The target was the putative transposase YhgA-like domain-containing protein from Enterobacteriaceae.

Target sequence: MTHRSMAALTLLQKHIHQRDIATLTDQLVTLLMADTLSSPLVMTLIQYLIQAGESADSEAFVRELAQRVPQHGDALMTIAQQLEQKGIEKGIEKGIQLGEQRGIEKGRYEGGREATLKIARTMLQNGIDSSTVMKMTGLTEDDLAQIRH

Starting minibinder sequence: PSPKEIKQARKAEFEQILTAFVREAKANGVPKQIIKNAVRAILELAWGGDPDAKDWRKRVYDEMVALLQ

All structures and binding outcomes described here were computed, not measured.

## Variant 1: V30W

V30W, in a binder loop, was predicted to bind more weakly than the starting design, which remained the baseline. Tryptophan is much bulkier than valine, but neither design could be placed reliably on the target, so contacts could not explain the result.

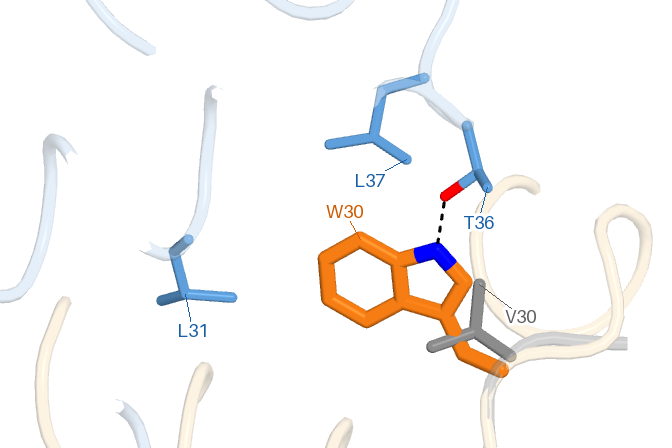
V30W near target Leu31, Thr36 and Leu37, with the old binder overlaid on the new pose, the old side chain gray, the new one orange and target residues blue. Each close-up shows one of several predicted models, with close polar atoms joined by dashes; the discussion ignores those that don't recur across predictions.

## Variant 2: F14L

With F14L, the design was predicted to bind far more tightly and became the baseline. The binder now had a well-defined position, with Leu14 in helix 1 against target Tyr48. Leucine may have fitted beside that ring more easily than the larger, rigid phenylalanine.

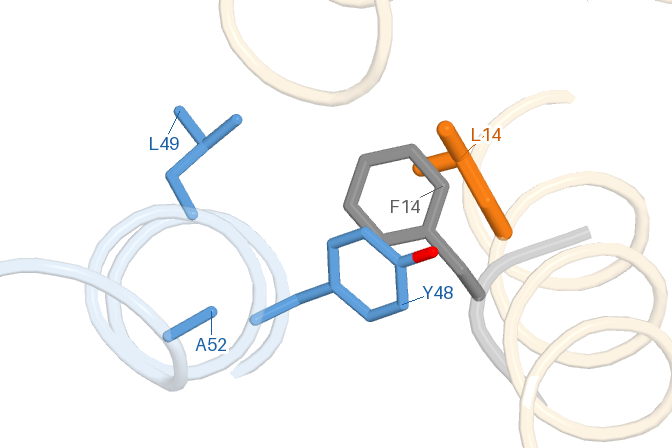
F14L beside target Tyr48, Leu49 and Ala52.

## Variant 3: E24Y+N37Y+E44I

Predicted binding was far weaker for E24Y+N37Y+E44I, which was dropped. In the baseline, Glu24 in helix 1 hydrogen-bonded to the target's Ser38 backbone and touched Leu37 and Leu41. In helix 2, Asn37 met target Gln27 and Glu44 met target Leu24. The variant had no reliable placement, possibly because more hydrophobic replacements disrupted these contacts.

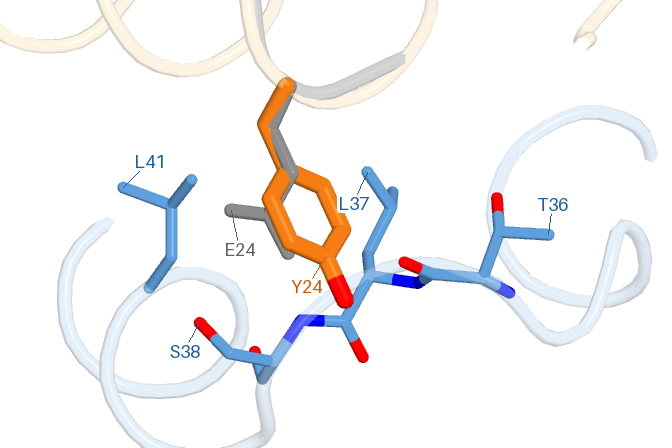
E24Y overlaid on the earlier pose, near target Leu37, Ser38 and Leu41.

## Variant 4: E13M+F21L+I42E

E13M+F21L+I42E was predicted to bind much more weakly and was not kept. Binder Glu13 had rested on target Tyr48, Phe21 in a leucine-rich patch, and Ile42, from helix 2, against target Leu28 and Leu45. No dependable pose remained. Placing a charge between those two leucines was a plausible cost, though that change was not tested alone.

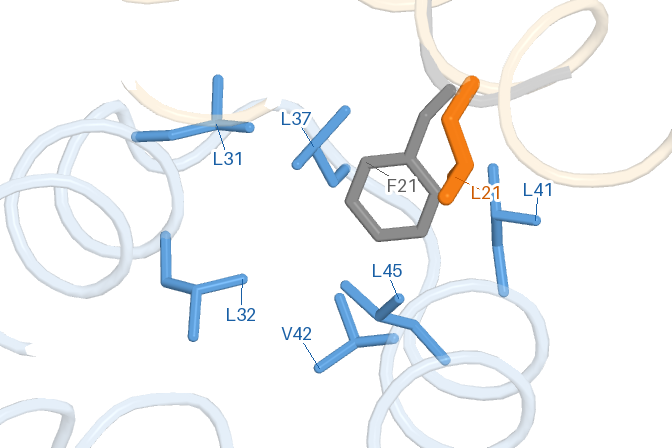
F21L overlaid on the earlier pose, among target Leu31, Leu37, Leu41, Val42 and Leu45.

## Variant 5: E13L+I17L+F21L

The helix 1 variant E13L+I17L+F21L was predicted to bind more tightly and became the baseline. Binder Leu13 kept the contact with target Tyr48, perhaps suiting the ring better than a charged glutamate. Binder Leu17 retained target Thr44 and Tyr48 but lost Leu45, while binder Leu21 retained target Leu31 and Leu37 but lost Leu41, Val42 and Leu45. The gain came despite these losses and could not be assigned to one change.

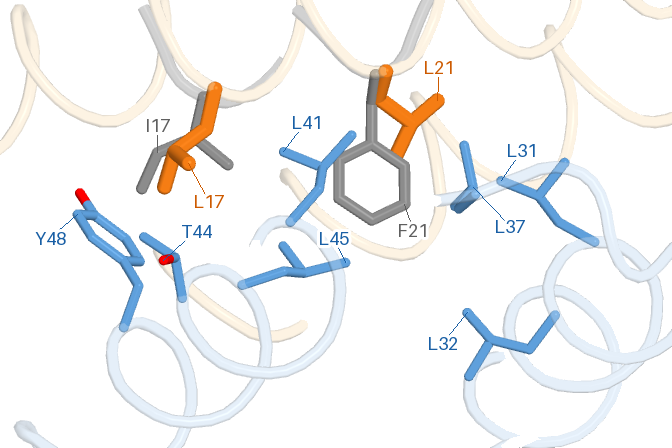
F21L and I17L facing target Leu31, Leu37, Thr44, Leu45 and Tyr48.

## Variant 6: L13I

L13I left predicted binding about the same, so Leu13 stayed. Isoleucine still met target Tyr48 and also reached Ile119 and Met123, without evident benefit. Either aliphatic side chain seemed adequate.

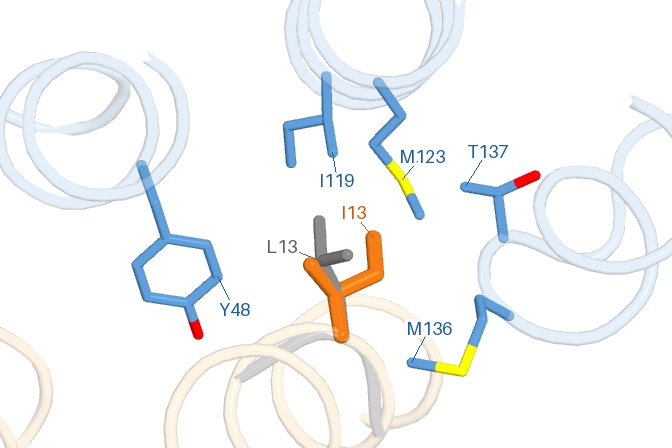
L13I near target Tyr48, Ile119 and Met123, with the old binder overlaid on the new pose.

## Variant 7: W47M

A binder carrying W47M was predicted to bind more weakly, and Trp47 was retained. This helix 2 residue had hydrogen-bonded to target Tyr48, whereas methionine made no consistent contact. Its side chain lacks the indole ring and NH donor, which probably accounted for the loss.

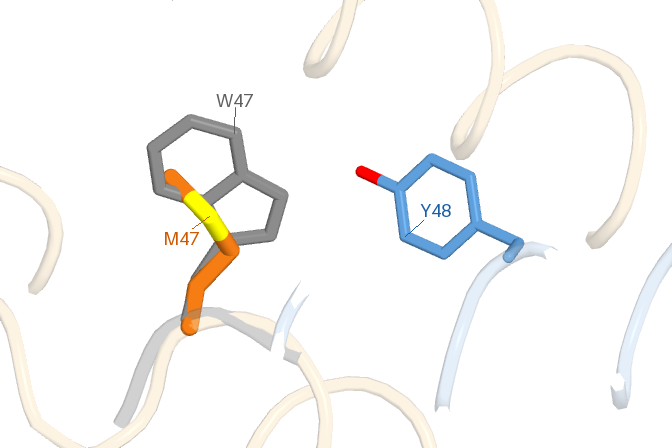
W47M beside target Tyr48.

## Variant 8: L17I+I34D

L17I+I34D was predicted to bind about as tightly as the baseline and was not adopted. Binder Ile17 regained target Leu45, while Asp34 in helix 2 kept target Thr30 but lost Leu31. The effects may have cancelled, or both may have been small.

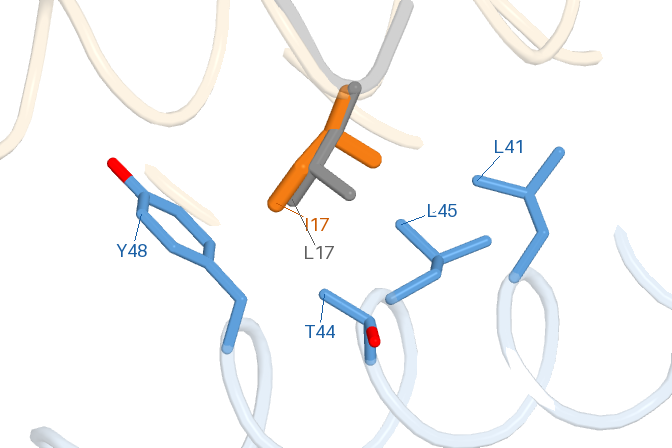
L17I facing target Thr44, Leu45 and Tyr48.

## Variant 9: L17I+V30A

Tighter binding was predicted for L17I+V30A, which became the baseline. Binder Ile17 again reached target Leu45, and Ala30 in the loop lay against target Thr36, as valine had. Binder Glu24 also gained a hydrogen bond to target Ser38. The smaller loop residue and restored isoleucine may together have let helix 1 settle better.

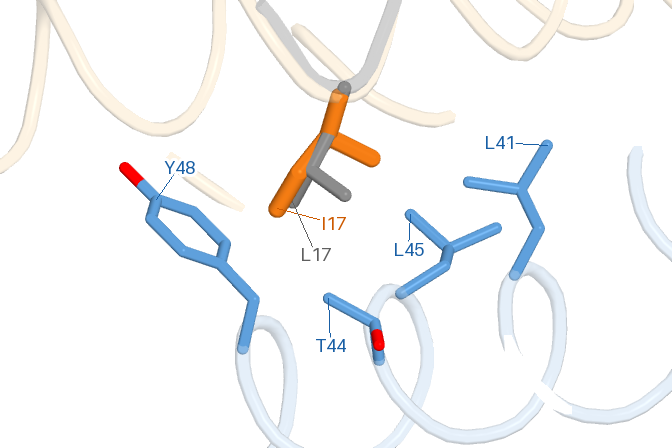
L17I among target Leu41, Thr44, Leu45 and Tyr48.

## Variant 10: L21A

L21A made little difference to predicted binding, and the baseline kept Leu21. Alanine held on to target Leu37 but no longer reached Leu31, suggesting that this position did not need to fill the hydrophobic patch.

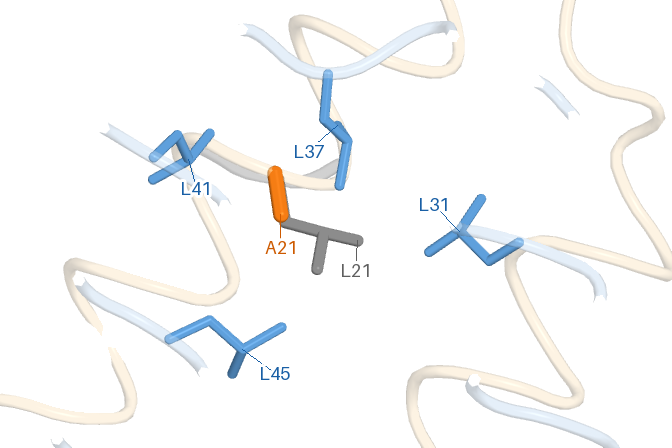
L21A facing target Leu31, Leu37, Leu41 and Leu45.

## Variant 11: L14Y+E24A+N37H

The combination L14Y+E24A+N37H was predicted to bind far more weakly and was discarded. It could not be positioned with confidence. Tyrosine returned an aromatic ring to the site beside target Tyr48, alanine removed the carboxylate that had bonded to target Ser38, and histidine altered the neighbor of target Gln27. Any of these could have contributed.

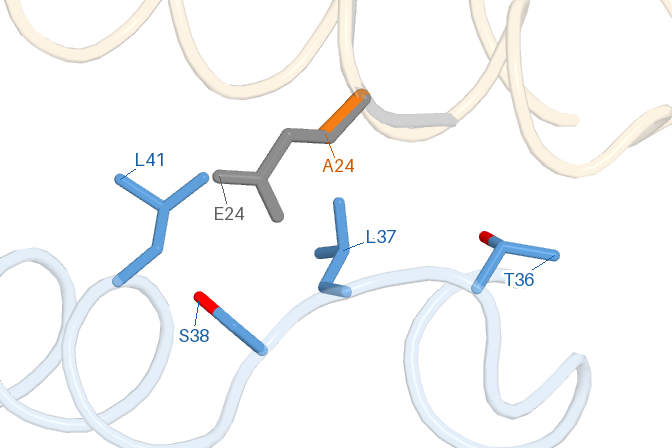
E24A overlaid on the earlier pose, near target Ser38 and Leu41.

## Variant 12: I17L+A20E+A41M

With I17L+A20E+A41M, the design was predicted to bind much more weakly, leaving the baseline unchanged. Binder Leu17 lost target Leu45, and Glu20 in helix 1 brought a charge beside target Leu41. Met41 in helix 2 reached target Leu28 as well as Leu24, but binder Ile42 lost Leu28 and binder Glu44 lost Leu24. Binder Glu24 also lost one hydrogen bond to target Ser38. Larger residues at the two alanine sites may have crowded the interface.

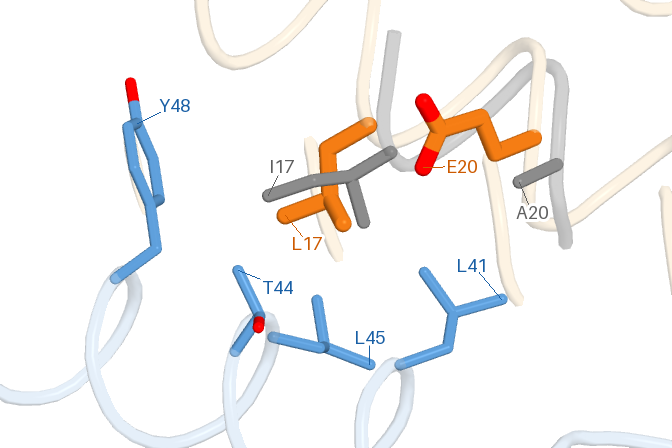
I17L and A20E beside target Leu41, Thr44, Leu45 and Tyr48.

## Variant 13: P31K+I34D

Predicted binding was essentially unchanged by P31K+I34D, and neither change was carried forward. Neither proline nor lysine at binder loop position 31 touched the target consistently. Binder Asp34 again kept target Thr30 and lost Leu31, so that contact appeared dispensable.

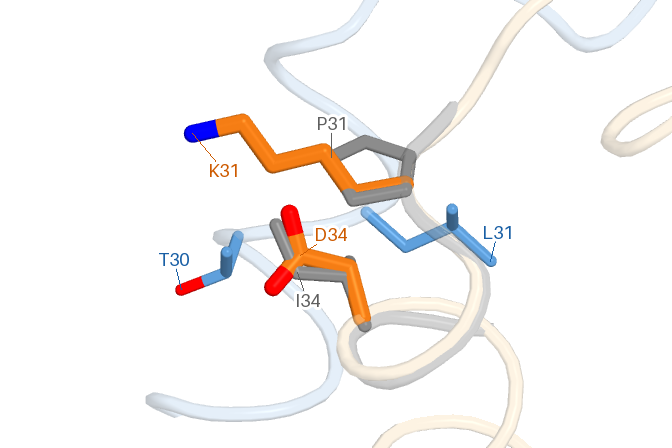
I34D and P31K with target Thr30 and Leu31.

## Variant 14: E24M+A25N+N37T

E24M+A25N+N37T was predicted to bind far more weakly and was set aside. No reliable pose emerged. Methionine could not reproduce the hydrogen bonds from binder Glu24 to target Ser38. Asparagine added bulk where binder Ala25 had grazed target Leu31, Thr36 and Leu37, and threonine introduced branching beside target Gln27. Their separate effects were unresolved.

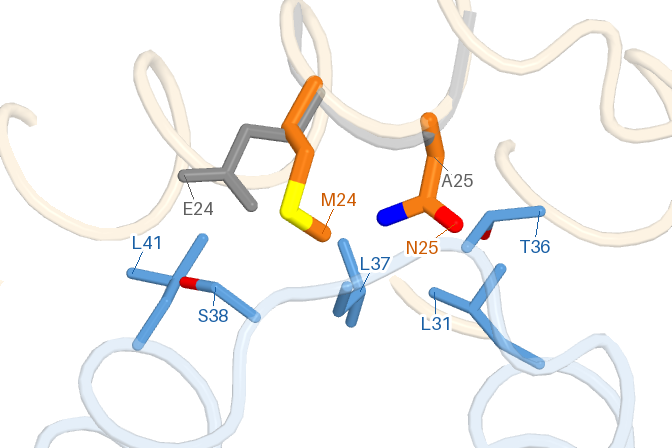
E24M and A25N overlaid on the earlier pose, near target Thr36, Leu37, Ser38 and Leu41.

## Variant 15: I34D+A38L+A66K

For I34D+A38L+A66K, the prediction was weaker binding, so the baseline stood. In helix 2, Leu38 reached beyond target Leu31 to Gln27 and Leu28, while Asp34 only brushed the target. Position 66 in helix 3 still had no steady partner.

Binder Arg10 gained a hydrogen bond to the target's Tyr48 backbone, and binder Leu21 exchanged target Leu31 for Leu41 and Leu45. Binder Ile42 and Glu44 lost target Leu28 and Leu24, respectively, suggesting that added bulk had shifted helix 2.

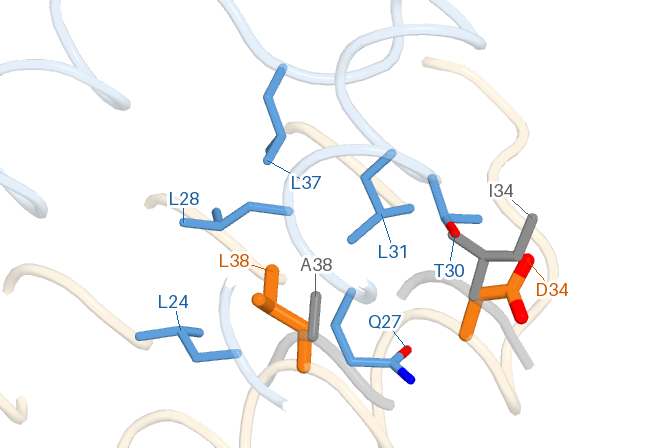
A38L and I34D facing target Gln27, Leu28, Thr30 and Leu31.

## Variant 16: A25G

A25G was predicted to bind much like the baseline, which kept Ala25. Glycine in helix 1 still grazed target Thr36 and Leu37, though not Leu31, consistent with a marginal role. Binder Arg10 lost its hydrogen bond to target Gln51 at no apparent cost.

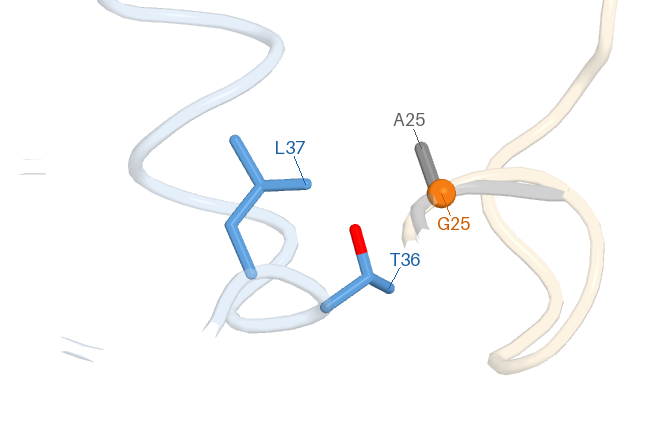
A25G near target Thr36 and Leu37, with the old binder overlaid on the new pose.

## Variant 17: L21V+A38L+E44D

The L21V+A38L+E44D variant was predicted to bind more weakly and was not kept. Binder Val21 traded target Leu31 for Leu41. Binder Leu38 again added target Gln27 and Leu28, while binder Ile42 lost Leu28 and binder Ile34 lost target Thr30. The binder's shorter Asp44 left target Leu24 and only skimmed Asp20, which binder Leu45 now touched. Helix 2 may again have been displaced.

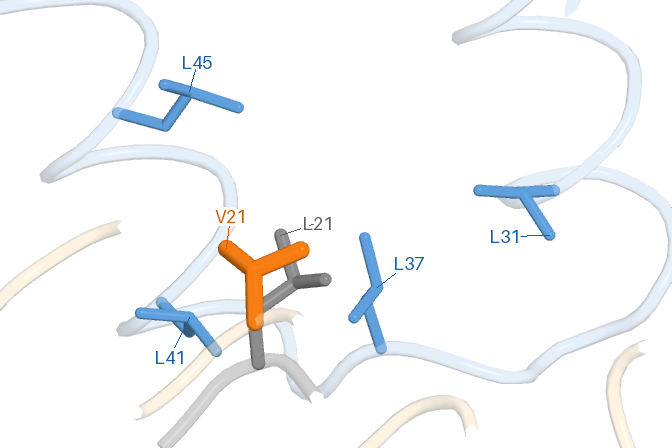
L21V among target Leu31, Leu37, Leu41 and Leu45.

## Overall design and target preferences

The best design was variant 9, predicted to bind far more tightly than the start, with a confidently modelled interface. It carried E13L+F14L+F21L+V30A, position 17 having returned to isoleucine.

Final sequence: PSPKEIKQARKALLEQILTALVREAKANGAPKQIIKNAVRAILELAWGGDPDAKDWRKRVYDEMVALLQ

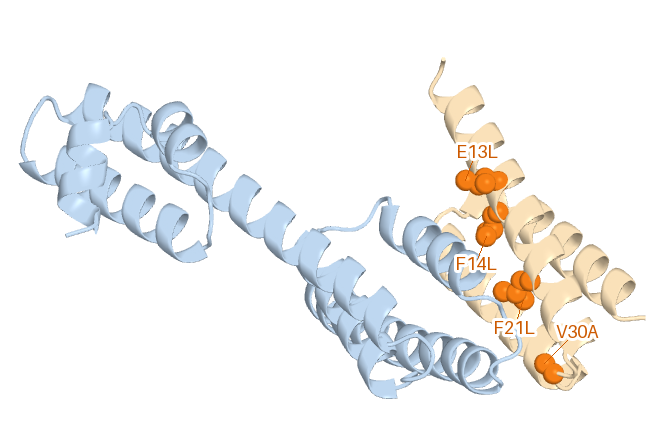
The final complex, with the target pale blue, the binder pale orange and side chains that differ from the start as orange spheres.

The predictions favored aliphatic side chains at binder positions 13, 14 and 17 around target Tyr48, with binder Trp47 hydrogen-bonding to it. Leu14 and Trp47 had the clearest support from single changes. Along the target's leucine-rich surface, they favored a hydrophobic Ile42 and small alanines at binder positions 20, 38 and 41, plus Ala30 beside target Thr36. They also favored keeping binder Glu24 at target Ser38 and binder Asn37 at target Gln27. These latter preferences rested mainly on combined changes, and positions 24 and 37 always changed together.

Binder position 21 tolerated alanine, 25 glycine, 31 lysine and 34 aspartate. The predictions argued against aromatic rings at binder positions 14 and 30 and, less certainly, against charges facing the target's leucines or extra bulk at 38 and 41, where new contacts came with the loss of neighboring ones.